Side-chain recognition between a minibinder and the spore protein Tlp

The target was Tlp, a small, acid-soluble spore protein from Bacillota, and its partner was a helical minibinder of 94 residues. All structures and rankings described here were computed predictions, not laboratory measurements.

Target sequence: MAFNNKPKPDDRSDNAEKIQSMIQDTTENIQKAEESMQFTDSEQQREQIEAKNQRRRESIESFQAELQDET

Starting binder sequence: SLSEEEKLIIQKILIFIYVSEIISIIEKKEGKNSSLAKDLRETYEIVSEILNKELSVEAFSEAFELIHKPAIKSTAANMILLQIDMALDKVEAQ

In silico complex, binder last:
């Protein structure tokens, strides 16, 4: 599988669709993790889930910046 | 269903497979002397040290922080990073 993240006239909409799909899937994972935190008593476990969600948000921000270049 | 130890072993294998793929893709695109490729190779060695010494949720969190920082600099690496995240979640659900 080849990743093609450089802009090309013919590939812009296809690349943007892949990035949008990754954003949506990751957003859903953040929401599921936030829901699970409400049922845990462990502060250590909550901190690890929060760190994971923060990394997910940073990845989404990078994808959103790339979408501005692709659209 | 998988035991907690079996899950961690599988997750360790997945991390190494995916990080190797990230390094390979960046080296093909930017060359072996790319600063990103060098950062990722150094990160791989540190992650290997961490996960071979201790296989725990805390060790995985530390390892992933180290992979994440250089990987989000490339859209291709960032896609693989989120593929790792999804794969690890699927193993945890077993």

The site lay along the target's helices and combined a largely hydrophobic patch (I19, M22, T26 and F63, beside S59), a basic stretch (K52, R55 and R56) and a glutamine-rich end (Q44, Q45 and Q48).

In the starting binder, helix 4 laid T75, M79 and L82 on the patch and hydrogen-bonded to target S59 through N78. Its D85 formed a salt bridge with target R56, and its D89 with K52 and R56. On helix 3, F64, E65 and H68 gathered around target R55, while binder V57 and E58 met the glutamines. Each design was compared with the parent sequence, the best-ranked binder up to that point.

The first design combined E65->Y with D89->E and ranked worse. Glutamate at 89 preserved the salt bridges to target K52 and R56, but tyrosine at 65 gave up the bridge to R55 and only grazed it. Binder H68 also moved its hydrogen bonding from target E58 to S59 and the R55 backbone. The lost charge pair was a plausible cause, although neither swap was tested alone.

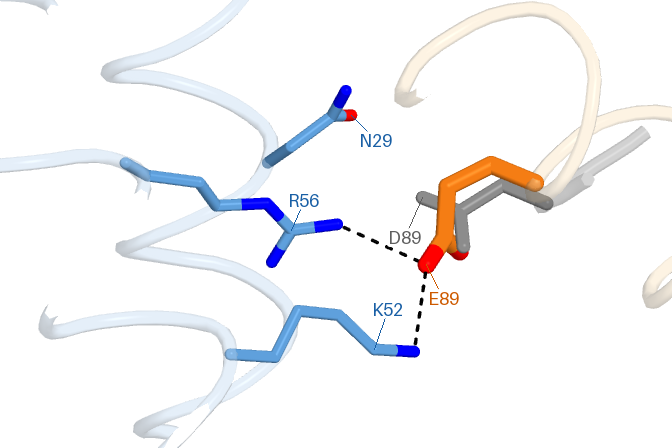
The D89->E swap near target N29, K52 and R56, with the old side chain gray, the new one orange and target residues blue. The close-ups each come from a single predicted structure, whose polar contacts are dashed; only those that persist from model to model count as bonds in the text.

With N78->R, the design ranked far worse. Asparagine had hydrogen-bonded to both the side chain and backbone of target S59 while resting against F63. The arginine variant had no reliably predicted placement, suggesting that a long, positive side chain could not reproduce this close fit.

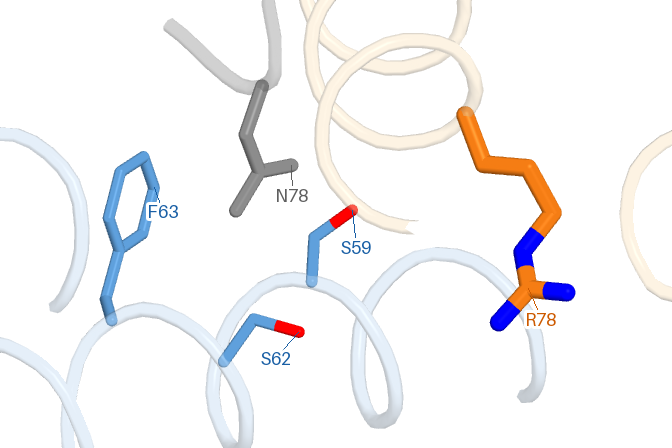
N78->R, overlaid on the parent's pose, beside target S59, S62 and F63.

The swap F64->M ranked better and entered the parent sequence. Phenylalanine had lain against target R55, which methionine scarcely reached, but binder I72 now packed against target E58, S59 and S62. Removing the rigid ring may have let helix 3 settle more favorably farther along its length.

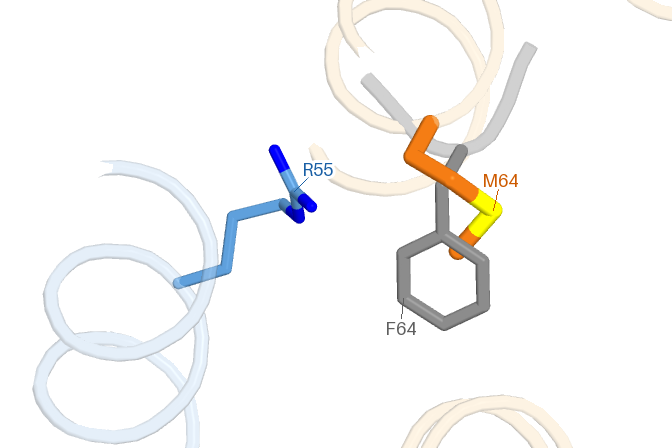
F64->M beside target R55.

Pairing E65->D with D85->L gave a design that ranked far worse. The original acids had formed salt bridges with target R55 and R56, respectively. With one shortened and the other made hydrophobic, no dependable complex emerged, possibly because both arginines were left poorly paired.

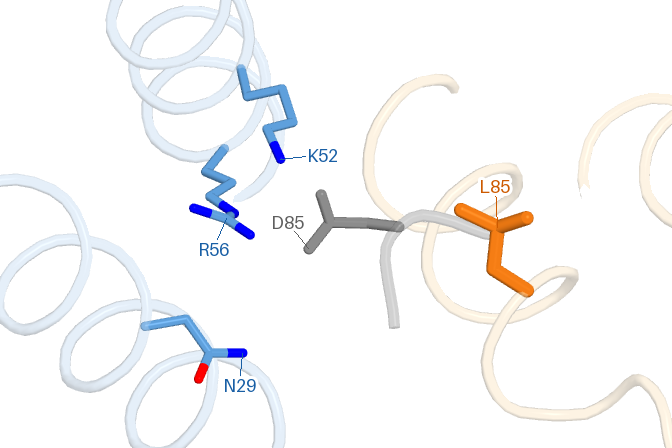
D85->L, overlaid on the parent's pose, near target N29, K52 and R56.

A design carrying H68->E and M79->I also ranked far worse. Histidine had touched target R55 and hydrogen-bonded to target E58, while methionine had covered I19, M22 and F63. The new arrangement was uncertain. Glutamate may have repelled target E58, or the branched isoleucine may have fitted the patch poorly.

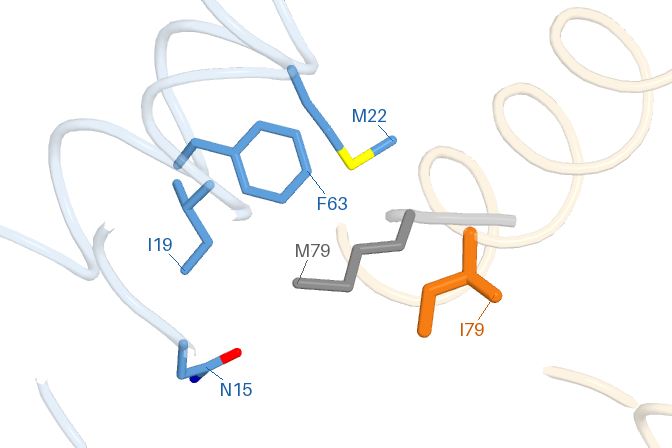
M79->I, overlaid on the parent's pose, near target N15, I19, M22 and F63.

On its own, D85->A ranked far worse. Alanine removed the carboxylate that had paired with target R56, and the binder could no longer be placed with confidence. Since so small a residue was unlikely to clash, the result pointed to the importance of the salt bridge itself.

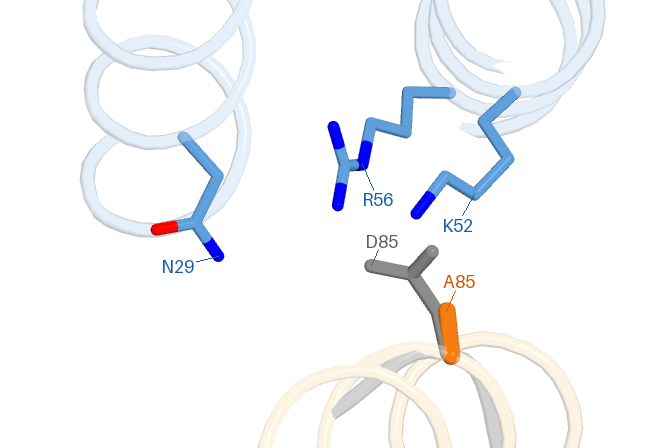
D85->A, overlaid on the parent's pose, near target N29, K52 and R56.

The next design joined N78->Y to L82->I and ranked far worse. Both original residues had contacted target S59 and F63, with leucine also reaching M22 and T26. No trustworthy arrangement was predicted. A bulky ring at 78 and branching near the backbone at 82 could each have disturbed this shared surface.

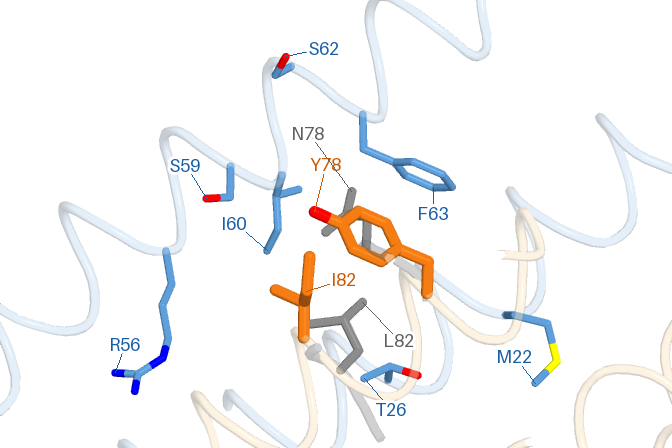
L82->I and N78->Y among target M22, T26, R56, S59, I60, S62 and F63.

When N78->K was tried, it ranked far worse and left the binder's position unresolved. Lysine, like arginine, replaced a compact amide with a long chain and a positive tip, which probably could not recreate the hydrogen bonds to target S59.

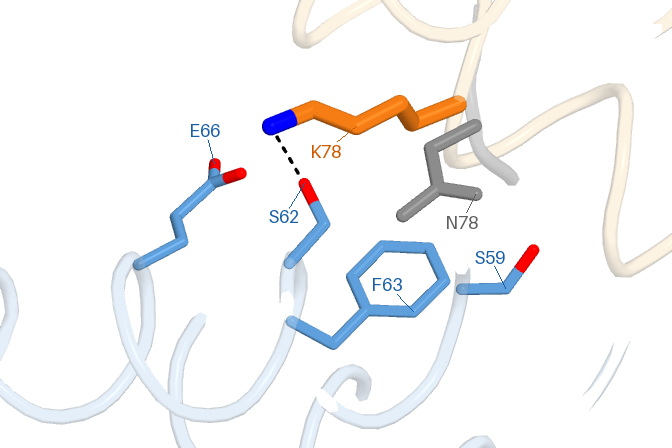
N78->K beside target S59, S62, F63 and E66.

Together, V57->M and L81->Y ranked far better, and both were carried into the parent sequence. Valine had touched target Q48, whereas the longer methionine reached Q45 as well. Leucine had only brushed target S59, whereas tyrosine hydrogen-bonded to R55. Both swaps thus seemed to supply useful reach, although this design could not apportion the credit. Elsewhere, binder H68 gained a hydrogen bond to target S59, binder M86 took over from M79 against target M22, and binder E65 lost its packing against R55 while keeping the salt bridge.

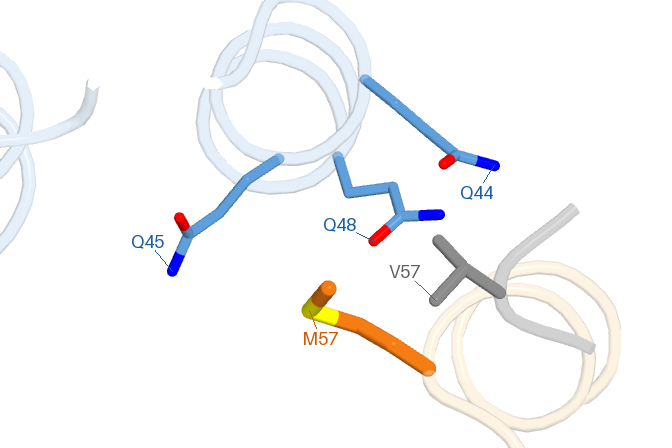
V57->M beside target Q44, Q45 and Q48.

Against this parent, N78->M ranked far worse. Methionine lacked the amide that had bonded to target S59, and it ended up in faint contact with target Q20 as the binder shifted. Binder M57, I72 and L82 lost contacts with target Q45, S62 and T26, respectively, suggesting that N78 had helped keep both helices in register.

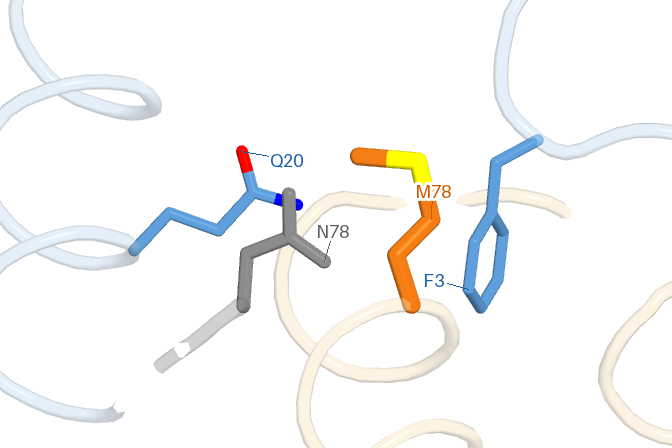
N78->M near target F3 and Q20, with the old binder overlaid on the new pose.

The design with Y81->M ranked far worse. The hydrogen bond to target R55 disappeared, and methionine found no consistent partner. Binder E65 regained packing against R55, but M57 left the target glutamines and I72 lost its backbone hydrogen bond to target S62. Tyrosine therefore appeared to support the wider interface, through its hydroxyl, its ring or both.

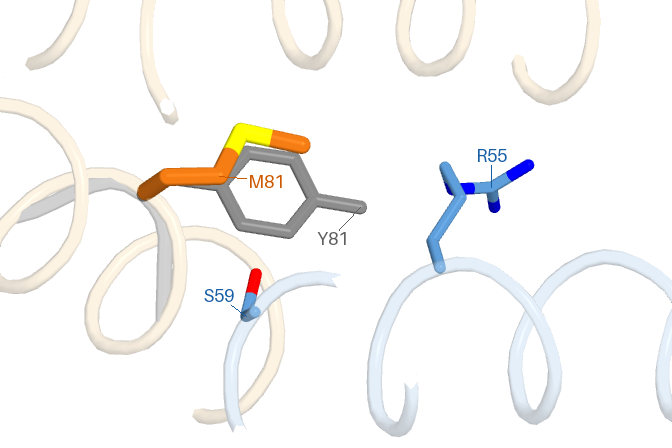
Y81->M beside target R55 and S59.

Combining E58->L and E65->P in the binder produced a far worse ranking. The glutamates had supplied a hydrogen bond to target Q44 and a salt bridge to R55, and neither replacement could offer that chemistry. Proline may also have distorted helix 3, but the predicted complex was too uncertain to interpret.

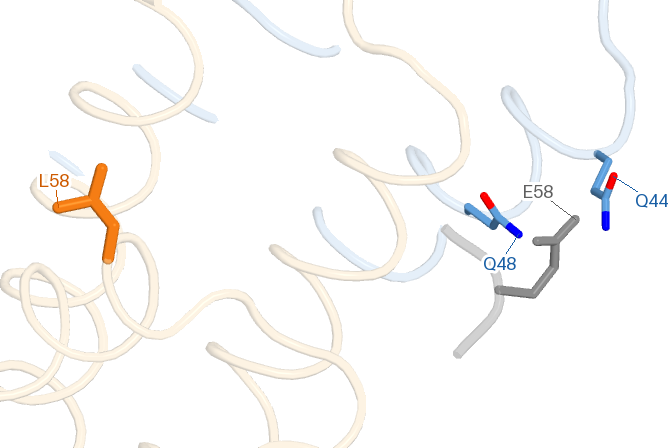
Binder E58->L, overlaid on the parent's pose, near target Q44 and Q48.

The single binder swap E58->T ranked far worse as well. Glutamate had lain against target Q44 and hydrogen-bonded to it, whereas the threonine variant yielded no reliable docking. Threonine may have been too short to reach, and its branching is generally less favorable in a helix.

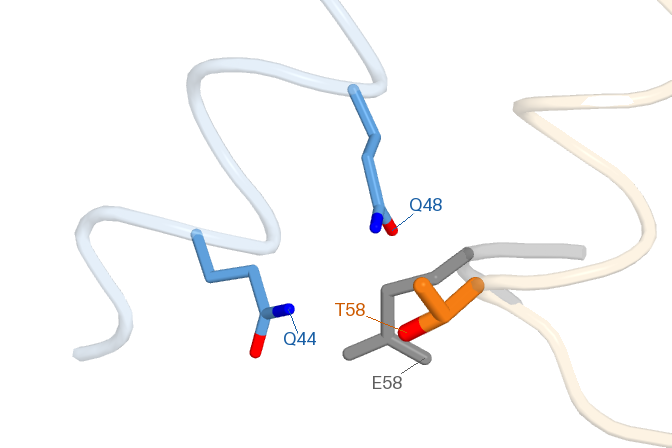
Binder E58->T, overlaid on the parent's pose, near target Q44 and Q48.

A design with S61->N and E65->D ranked about the same, so the parent sequence was retained. The shorter acid lost the salt bridge to target R55, but asparagine hydrogen-bonded to that arginine, where serine had only skimmed Q48 and R55. One contact may have compensated for the other. Binder E58 also lost its hydrogen bond to target Q44, so that bond alone seemed not to explain the sensitivity of position 58.

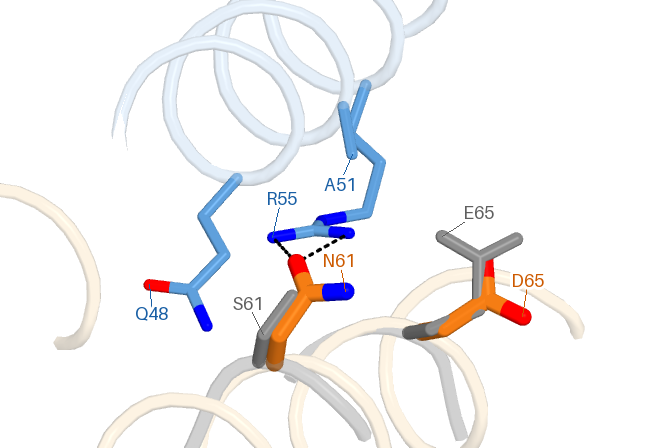
S61->N and E65->D beside target Q48, A51 and R55.

The pair T75->M and D85->E ranked far worse. Methionine kept threonine's contacts with target I19, F63 and E66, and glutamate kept the bridge to R56 while adding packing against K52. These local contacts did not explain the result. Binder M57 and L82 did lose contact with target Q45 and T26, respectively, perhaps because the longer side chains altered how the helices sat.

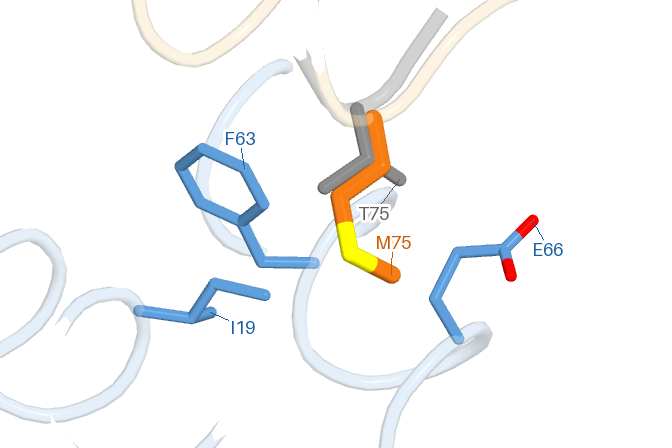
T75->M beside target I19, F63 and E66.

Introducing N78->Y with M86->L gave a far worse ranking and no credible placement. Tyrosine again removed the amide that had engaged target S59, while leucine replaced a methionine lying against target M22 and D25. Earlier results made position 78 the likelier cause, leaving the effect of leucine unknown.

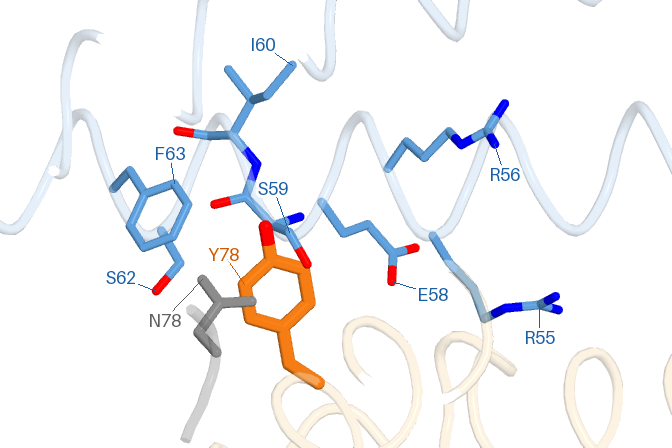
N78->Y, overlaid on the parent's pose, among target R55, R56, E58, S59, I60, S62 and F63.

With M57->Q and M86->F, the design ranked far worse. Binder M57 had packed against target Q45 and Q48, and M86 against M22 and D25. The variant's contacts could not be assigned reliably, so added polarity at 57 and a rigid ring at 86 both remained possible explanations.

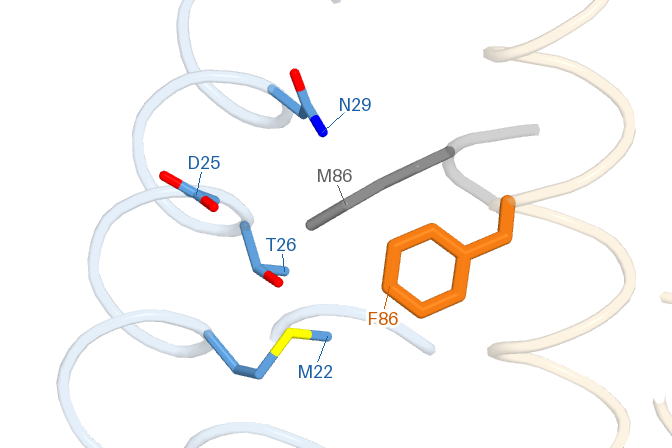
M86->F, overlaid on the parent's pose, near target M22, D25, T26 and N29.

The swap N78->D ranked roughly level with the parent sequence and was not adopted. Aspartate, close to asparagine in size, kept a hydrogen bond to target S59 and contact with F63, though not the bond to the S59 backbone. Binder H68 and I72 lost some contacts, while E65 gained packing against target R55. A short side chain able to bond to S59 appeared to be sufficient here.

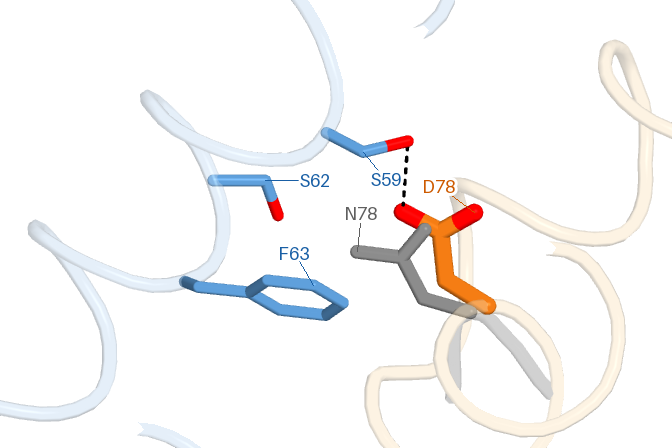
N78->D beside target S59, S62 and F63.

The best design overall carried V57->M, F64->M and L81->Y. It ranked far better than the starting binder, and its interface was predicted with confidence.

Final binder sequence: SLSEEEKLIIQKILIFIYVSEIISIIEKKEGKNSSLAKDLRETYEIVSEILNKELSMEAFSEAMELIHKPAIKSTAANMIYLQIDMALDKVEAQ

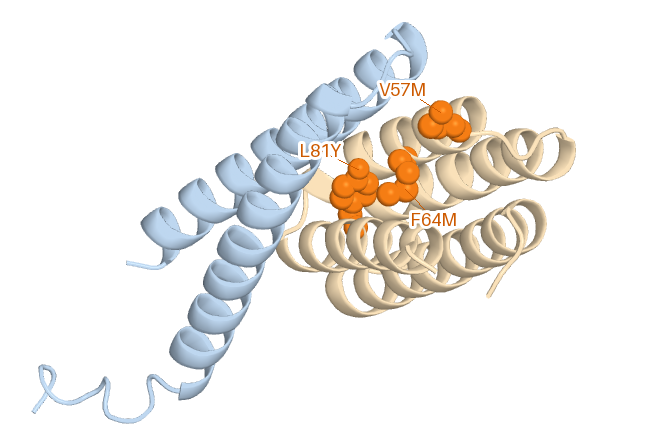
The whole final complex, with the target pale blue, the binder pale orange and side chains that differ from the start as orange spheres.

On binder helix 4, the predictions favored a short polar residue at 78, asparagine or aspartate, against target S59, together with tyrosine at 81 for target R55 and aspartate at 85 for target R56. Single swaps supported each of these preferences. An acid at 89 paired with target K52 and R56, while binder T75, M79, L82 and M86 covered the hydrophobic patch, although these positions were changed only in pairs.

On helix 3, the predictions favored glutamate at 58 beside target Q44, and methionine over phenylalanine at 64. Binder H68 and I72 lay around target S59, and a polar partner for target R55 came from E65 or, comparably, from N61 alongside D65. Methionine at 57 extended the packing along the glutamines, though its separate value was not established.

The clearest things to avoid were long or positive side chains at binder position 78, removal of the acid at 85, and loss of the tyrosine at 81 or the glutamate at 58. Overall, the predictions favored a binder that covered the patch around target F63 and met the neighboring serine and arginines with polar groups of matching reach.